An arginine on a helix of the target, an RNA 2',3'-cyclic phosphodiesterase from unclassified Betaproteobacteria, meets two acidic side chains and a leucine of our 69-residue minibinder.

Target sequence: MNTKPLRLFFALWPEEPVRRELGRWSGAMHRLCTGRRMISANLHVTLAFLGQVDARRCGSIVDAARGVRVRPFVLRLDEPGYWSHNHIAWLRASDPPGELAAMVAELRATLGQSGIGFDPKPFVAHVTMVRNARPPREDWPTLNPVEWAVNGFSLISSERDESGPYYRTAAGPFASPQANGPTGN

Starting binder: SLSEAELKELAEDLLEAYVKMTKEEQKEFREAVQEKLKDKSLSPLERKFFRSLFEGTGVLDAVEAGRNQ

In silico complex, binder last:
Amino acid sequence: MNTKPLRLFFALWPEEPVRRELGRWSGAMHRLCTGRRMISANLHVTLAFLGQVDARRCGSIVDAARGVRVRPFVLRLDEPGYWSHNHIAWLRASDPPGELAAMVAELRATLGQSGIGFDPKPFVAHVTMVRNARPPREDWPTLNPVEWAVNGFSLISSERDESGPYYRTAAGPFASPQANGPTGN
Amino acid sequence: SLSEAELKELAEDLLEAYVKMTKEEQKEFREAVQEKLKDKSLSPLERKFFRSLFEGTGVLDAVEAGRNQ
């Protein structure tokens, strides 16, 4: 405990049946590209990666997230692909909803205003399916697109045990914007 | 009375200390914070301060509970 870092990120975390549908994609894609298949329980869309976080910042992190307005949307994950620079096979939204882009932009702005660091790379709505992957041997499978009704997002901790990495919900889901600051009452 | 910046720094210091508390001390701390949040006379800054403590300790508790499985 005392030697383990506190590693946090914000994510969309699926429930059934979305989780199961994403799991079918991960299995099919793994057969074509090898590597380490993500188990269904770990499938998610990362919104903002905070990395190693000081315990001192946890209150401010949650405050920032509570300020984000969440408008429900459907995320359609329909495009499999591969990134050679990090060896990841993924499934993404070819036409992501504007509500998702707005939510991520607001989250990043509130984190920045609160002095909370995050990975500044442009947001790409995707689910990592296979890590340490090779390029696929043949064309990706044609499975049904995953339709994911999204009503909120969560703060996730990244943990590690003898079986490898696993994830836990640390806060959330965050489903509604909160009132402006202390004077918002 | 403390400024907003001073309250933020105090909340951060208390969260740092919370990690070092015993389980019994942590429980007492969270109960005290929850009781304070019931006080209708809190100023907006004071309410933000206690909410930040409650939410921050909630994150720390959730991570710890996951590690003990």

That arginine is R56, and its partners are E12, D13 and L15 on the binder's first helix. The binder's third helix lies across target L6, C58, L155 and A170, with salt bridges to target R66 and E159. Every structure here, and every gain, loss or lack of change, is a computational estimate rather than a measurement. Each step makes swaps in the parent sequence, the best binder so far, and only a step that improves on it is carried forward.

True or false: relative to the starting binder, E12->D with L60->M would favor binding.

Prediction: False; it strongly disfavors binding. In the parent, E12 forms salt bridges with target R56 and R57, while L60 rests against target A55 and C58. The variant cannot be placed reliably. Aspartate keeps the charge with less reach, and methionine is more flexible than leucine, so either may spoil the fit.

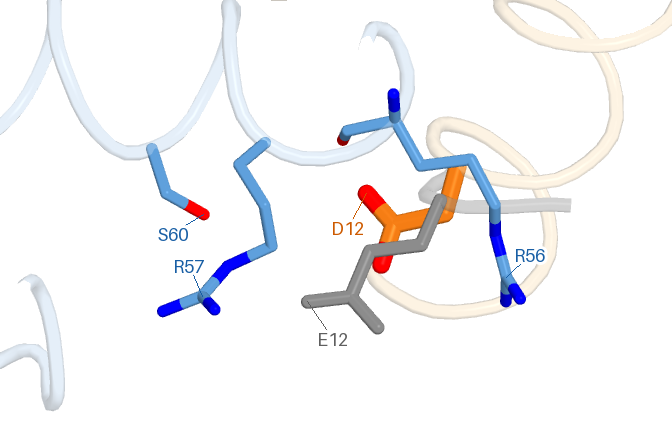
E12->D beside target R56, R57 and S60, with the old side chain gray, the new one orange and target residues blue. Dashes in these pictures mark polar contacts in a single prediction; only those that persist from model to model count as bonds in the text.

Should we expect E25->Q with T57->S to boost binding?

Prediction: Yes, a boost is likely. Neither position, in the second and third helices respectively, holds a lasting contact before or after. Elsewhere, binder K8 gains a hydrogen bond to the backbone of target S114, and binder S52 meets target G59 and hydrogen-bonds to D63. The benefit seems indirect, and both swaps join the parent sequence.

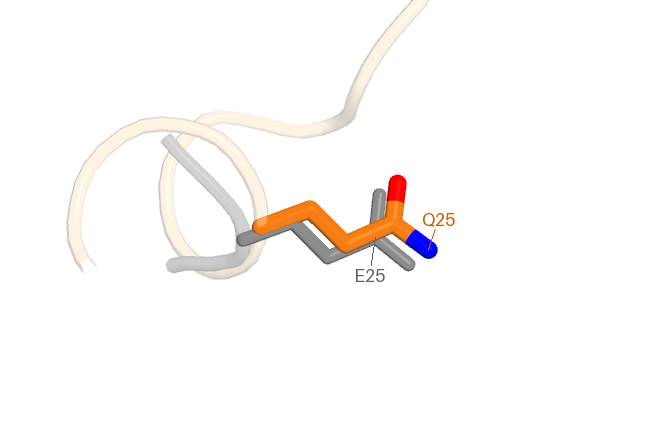
E25->Q, with no target residue near enough to draw.

True or false: compared with the parent sequence, M21->F with R47->Y changes binding very little.

Prediction: False; binding deteriorates sharply. M21, in a loop, only grazes target M1, and R47, in the third helix, has no regular partner. The variant has no dependable binding mode, which these sparse contacts do not explain.

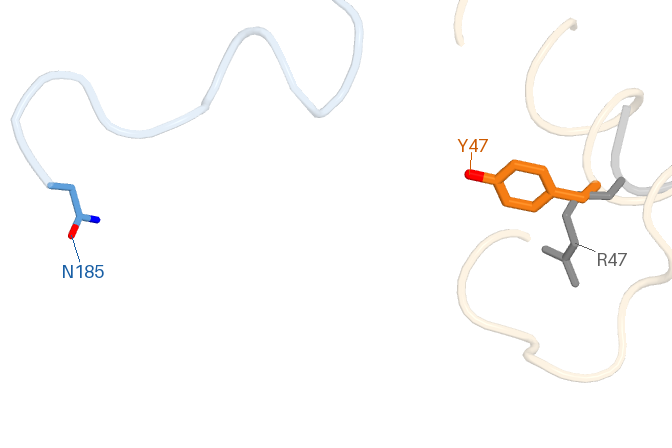
R47->Y, shown with target N185.

What do E55->R and R67->E do to the strength of the complex?

Prediction: They weaken it greatly. On the third helix, E55 lies against target V62 and pairs with R66. Binder R67 pairs with target E159 and hydrogen-bonds to N2 and the backbone of K4 and P5. Both reversals would bring like charges together, a plausible reason that no convincing complex emerges.

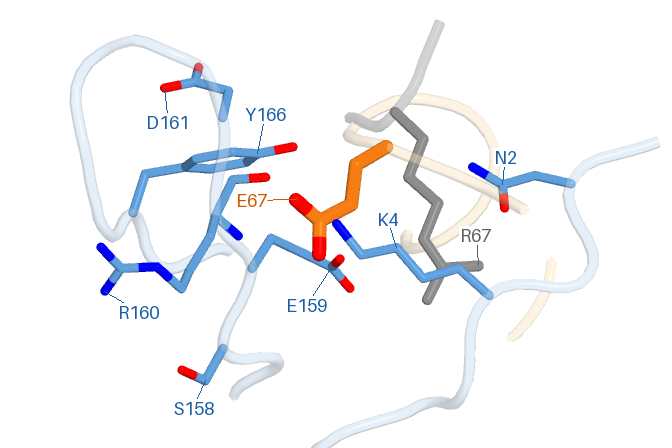
R67->E among target residues including N2, K4 and E159.

True or false: A62->G with A65->R would favor binding over the parent sequence.

Prediction: False; it disfavors binding. A62, in the third helix, sits against target A170, whereas glycine makes a backbone hydrogen bond to target R168. Position 65 finds no steady partner either way. Binder R67 loses its hydrogen bonds to the target backbone, perhaps because glycine loosens the helix.

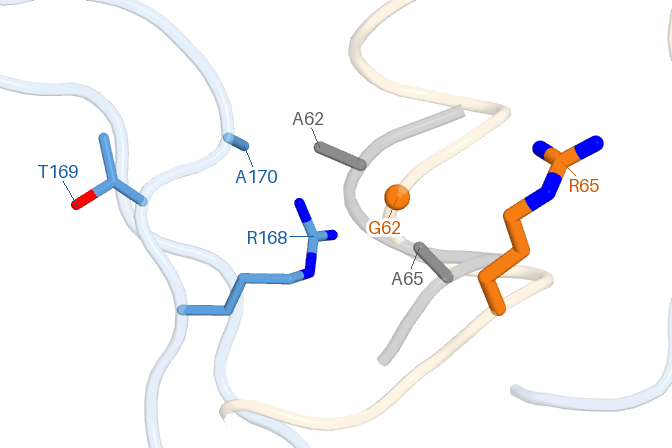
A62->G and A65->R, with target R168, T169 and A170.

Should we expect tighter binding from E55->A with E64->R?

Prediction: No, expect a steep decline. Alanine cannot keep E55's salt bridge to target R66, and the binder's placement becomes uncertain. E64, on the same helix, only brushes target M1 and N2, so the lost bridge is the likelier cause.

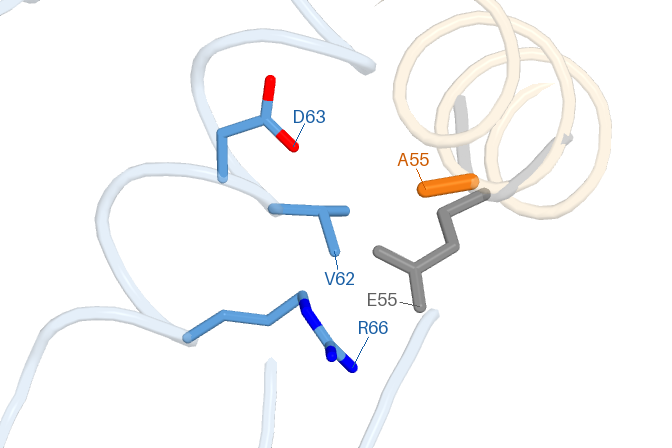
E55->A beside target V62, D63 and R66.

True or false: R47->E, G66->S and R67->E together leave binding much as it is.

Prediction: False; binding becomes far worse. Of these third-helix residues, R47 has no stable contact and G66 just skims target Y166 and R168. With no trustworthy new pose to inspect, suspicion falls on position 67, where an acid would face target E159.

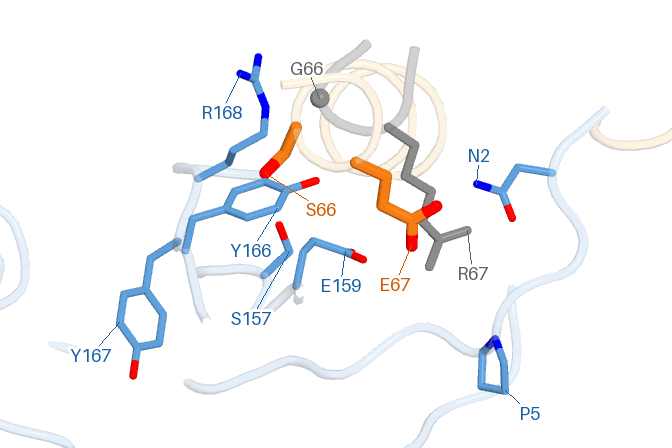
R67->E and G66->S, with target residues including P5, E159, Y166 and R168.

What does R47->T with E55->W do to the complex?

Prediction: It weakens it severely, leaving no clear docking arrangement. R47 has no regular contact to lose, but tryptophan puts a bulky neutral ring where E55 pairs with target R66. Extra hydrophobic surface near target V62 apparently does not compensate.

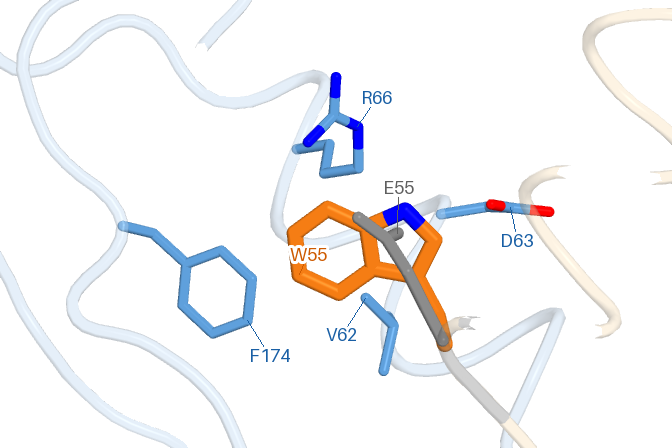
E55->W with target V62, D63, R66 and F174.

True or false: relative to the parent sequence, V19->E, K20->Y and E55->Q would favor binding.

Prediction: False; they disfavor it heavily, and the pose is unresolved. On the first helix, V19 lightly touches target M1 and A55, while K20 has no fixed partner. Glutamine keeps roughly E55's shape without its charge, suggesting that the attraction to target R66 matters, though the other swaps may contribute.

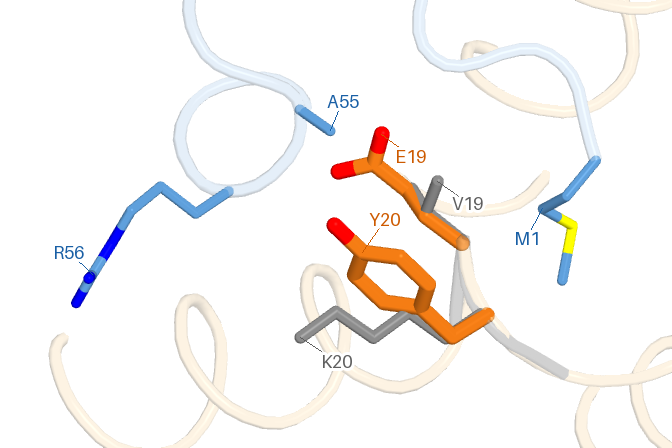
K20->Y and V19->E, with target M1, A55 and R56.

Should we expect V19->L with R47->K to boost binding?

Prediction: No, expect a decline. Leucine settles against target A55, which valine hardly reaches, and position 47 stays unengaged. Meanwhile binder K8 loses its hydrogen bond to the backbone of target S114. A closer fit in one place may shift the first helix at a cost elsewhere.

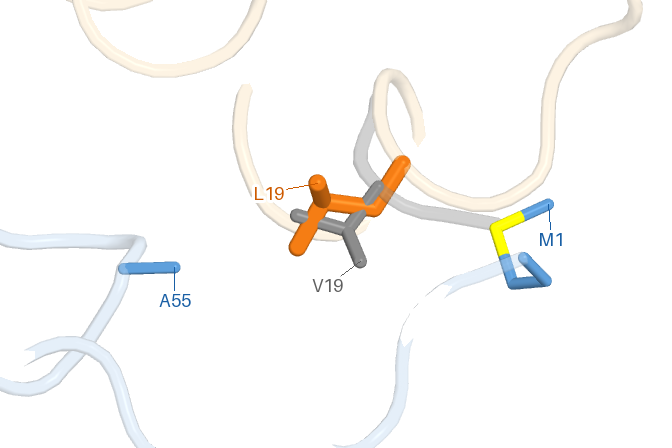
V19->L beside target M1 and A55.

True or false: E12->P, L15->Q and G56->T make little difference to binding.

Prediction: False; binding falls off sharply, with no reliable pose. E12 and L15 both lean on target R56. Proline removes E12's charge and tends to break helices, while glutamine makes position 15 polar. Threonine also adds bulk where the third helix passes target C58 and G59. Any of these could be responsible.

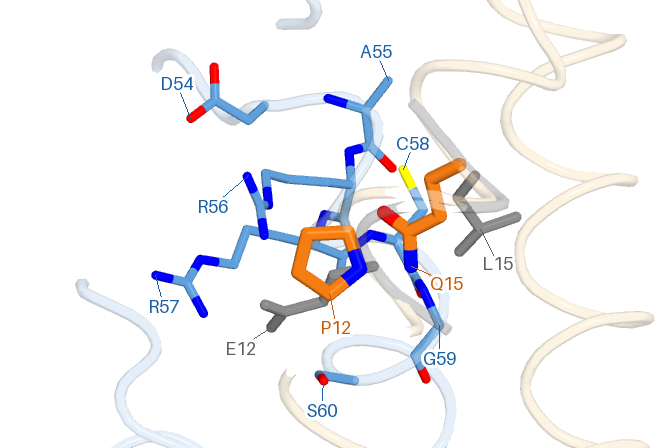
E12->P and L15->Q, with target residues including A55, R56 and R57.

How do K8->Q, E12->Q and G56->I affect the strength of the complex?

Prediction: They weaken it greatly. Replacing K8 removes a positive charge near target R57, but neutralizing E12 forfeits salt bridges to target R56 and R57. Isoleucine may also crowd target C58 and G59, which glycine only skims. The new contacts are too uncertain to separate these effects.

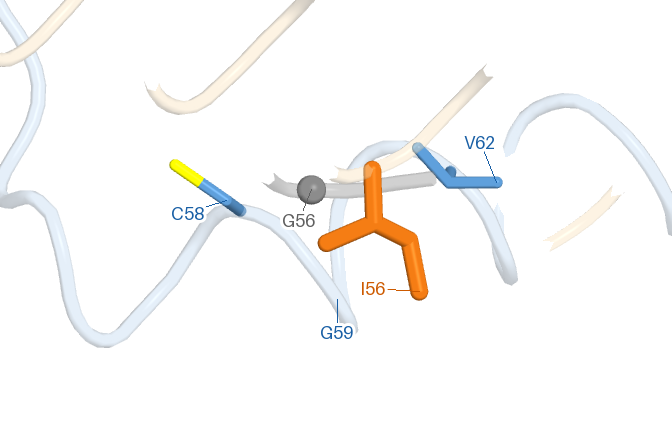
G56->I beside target C58, G59 and V62.

True or false: R51->E with G56->Y would favor binding.

Prediction: False; it strongly disfavors binding. R51, on the third helix, sits near target R66, so an acid there looks attractive. Yet the variant finds no credible placement. Tyrosine may be too large for the space by target C58 and G59, consistent with the threonine and isoleucine variants.

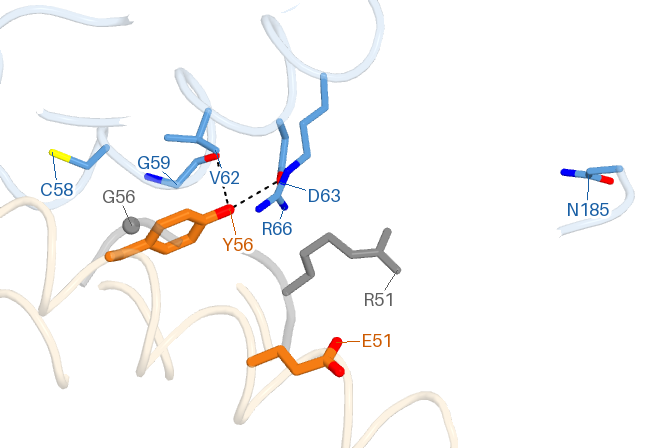
G56->Y and R51->E, with target residues including C58, G59 and R66.

Should we expect stronger binding from E16->A with F54->W?

Prediction: Yes, a gain is likely. Position 16, in the first helix, grazes target R56 before and after, and position 54, in the third, never holds a steady contact. Binder E64 gains contact with target M1, while binder K8, R51 and S52 lose contacts, so the interface offers no clear explanation. Both swaps enter the parent sequence.

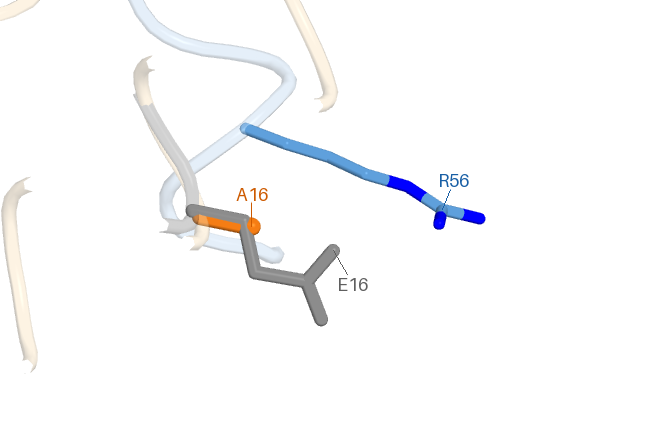
E16->A beside target R56.

True or false: compared with the parent sequence, Q26->F with R67->K changes binding very little.

Prediction: False; binding deteriorates badly, and the pose is in doubt. Q26, in the second helix, scarcely meets target M1. Lysine keeps R67's charge but lacks its branched guanidinium group, which may be needed to engage target E159 and the backbone of K4 and P5 at once.

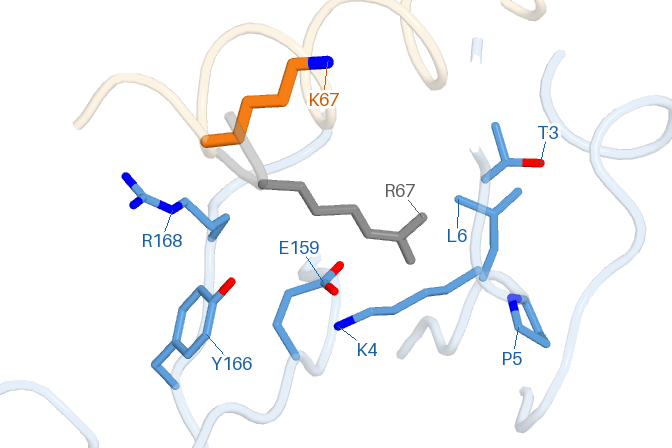
R67->K among target residues including K4, P5 and E159.

What do E55->Y, V59->L and L60->F do to the complex?

Prediction: They weaken it drastically, leaving no well-defined fit. In the parent, V59 nestles against target C58, L155 and A170, and L60 against target L6, A55 and C58. Larger side chains may overfill this patch, but losing E55's salt bridge could also account for the result.

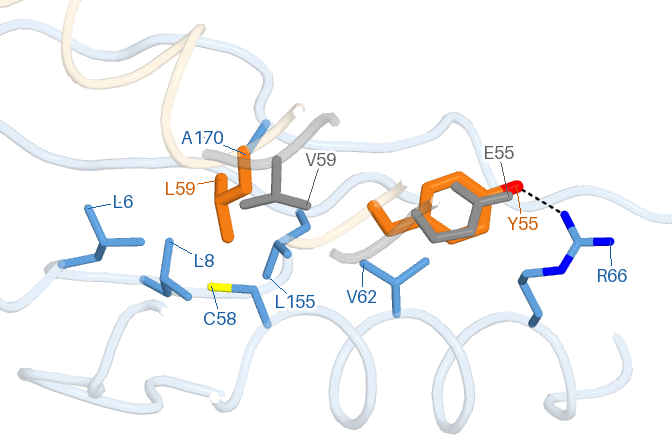
V59->L and E55->Y, with target residues including C58, R66, L155 and A170.

True or false: Q26->R with S52->T would favor binding over the parent sequence.

Prediction: False; it disfavors binding. Threonine presses on target G59 and D63 and hydrogen-bonds to D63, where this parent's serine makes only glancing contact. However, binder V59 loses target L155, and positions 19, 26 and 64 lose touch with target M1. Those losses may outweigh the new bond.

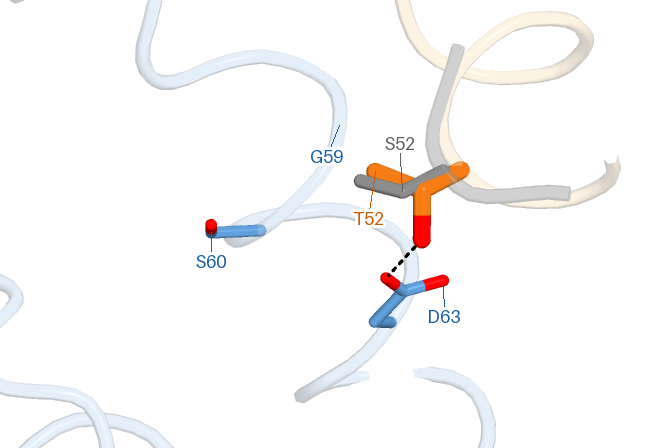
S52->T beside target G59, S60 and D63.

Should we expect K36->R, F49->A and G58->A to boost binding?

Prediction: Yes, a boost is likely. Positions 36, in the second helix, and 49, in the third, have no lasting target contact either way, and 58 still just brushes target A170. Binder V19 and E64 lose contact with target M1. The contacts do not explain the gain, although alanine in place of glycine may steady the third helix. All three swaps are kept.

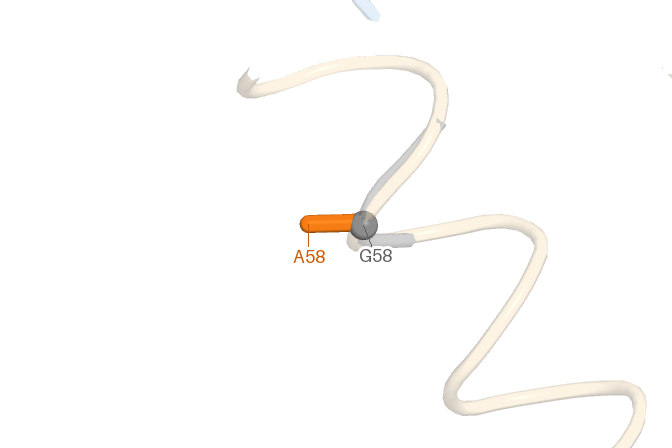
G58->A, with no target residue near enough to draw.

This is the best design overall, predicted to bind far better than the start, with a confidently modelled interface. It carries E16->A, E25->Q, K36->R, F49->A, F54->W, T57->S and G58->A.

Final binder: SLSEAELKELAEDLLAAYVKMTKEQQKEFREAVQERLKDKSLSPLERKAFRSLWEGSAVLDAVEAGRNQ

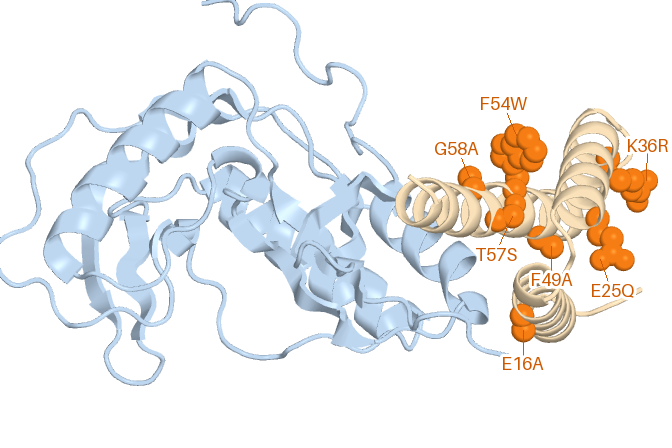
The whole final complex, with the target pale blue, the binder pale orange and side chains that differ from the start as orange spheres.

So what does this target want from a binder? On the first helix, the predictions favor acids around target R56: binder E9, D13 and E12, the last also reaching target R57, with L15 alongside. On the third, they favor glutamate at 55 for target R66 and arginine at 67 for target E159 and the nearby backbone. Between these, modest hydrophobic side chains, binder V59, L60, A62 and V63, cover target L6, A55, C58, L155 and A170.

The predictions disfavor every variant that replaces binder E12, E55 or R67, enlarges G56, or alters V59 or L60, though no swap is tested alone. The computed gains all come from keeping those residues and changing positions at the edge of the interface or away from it.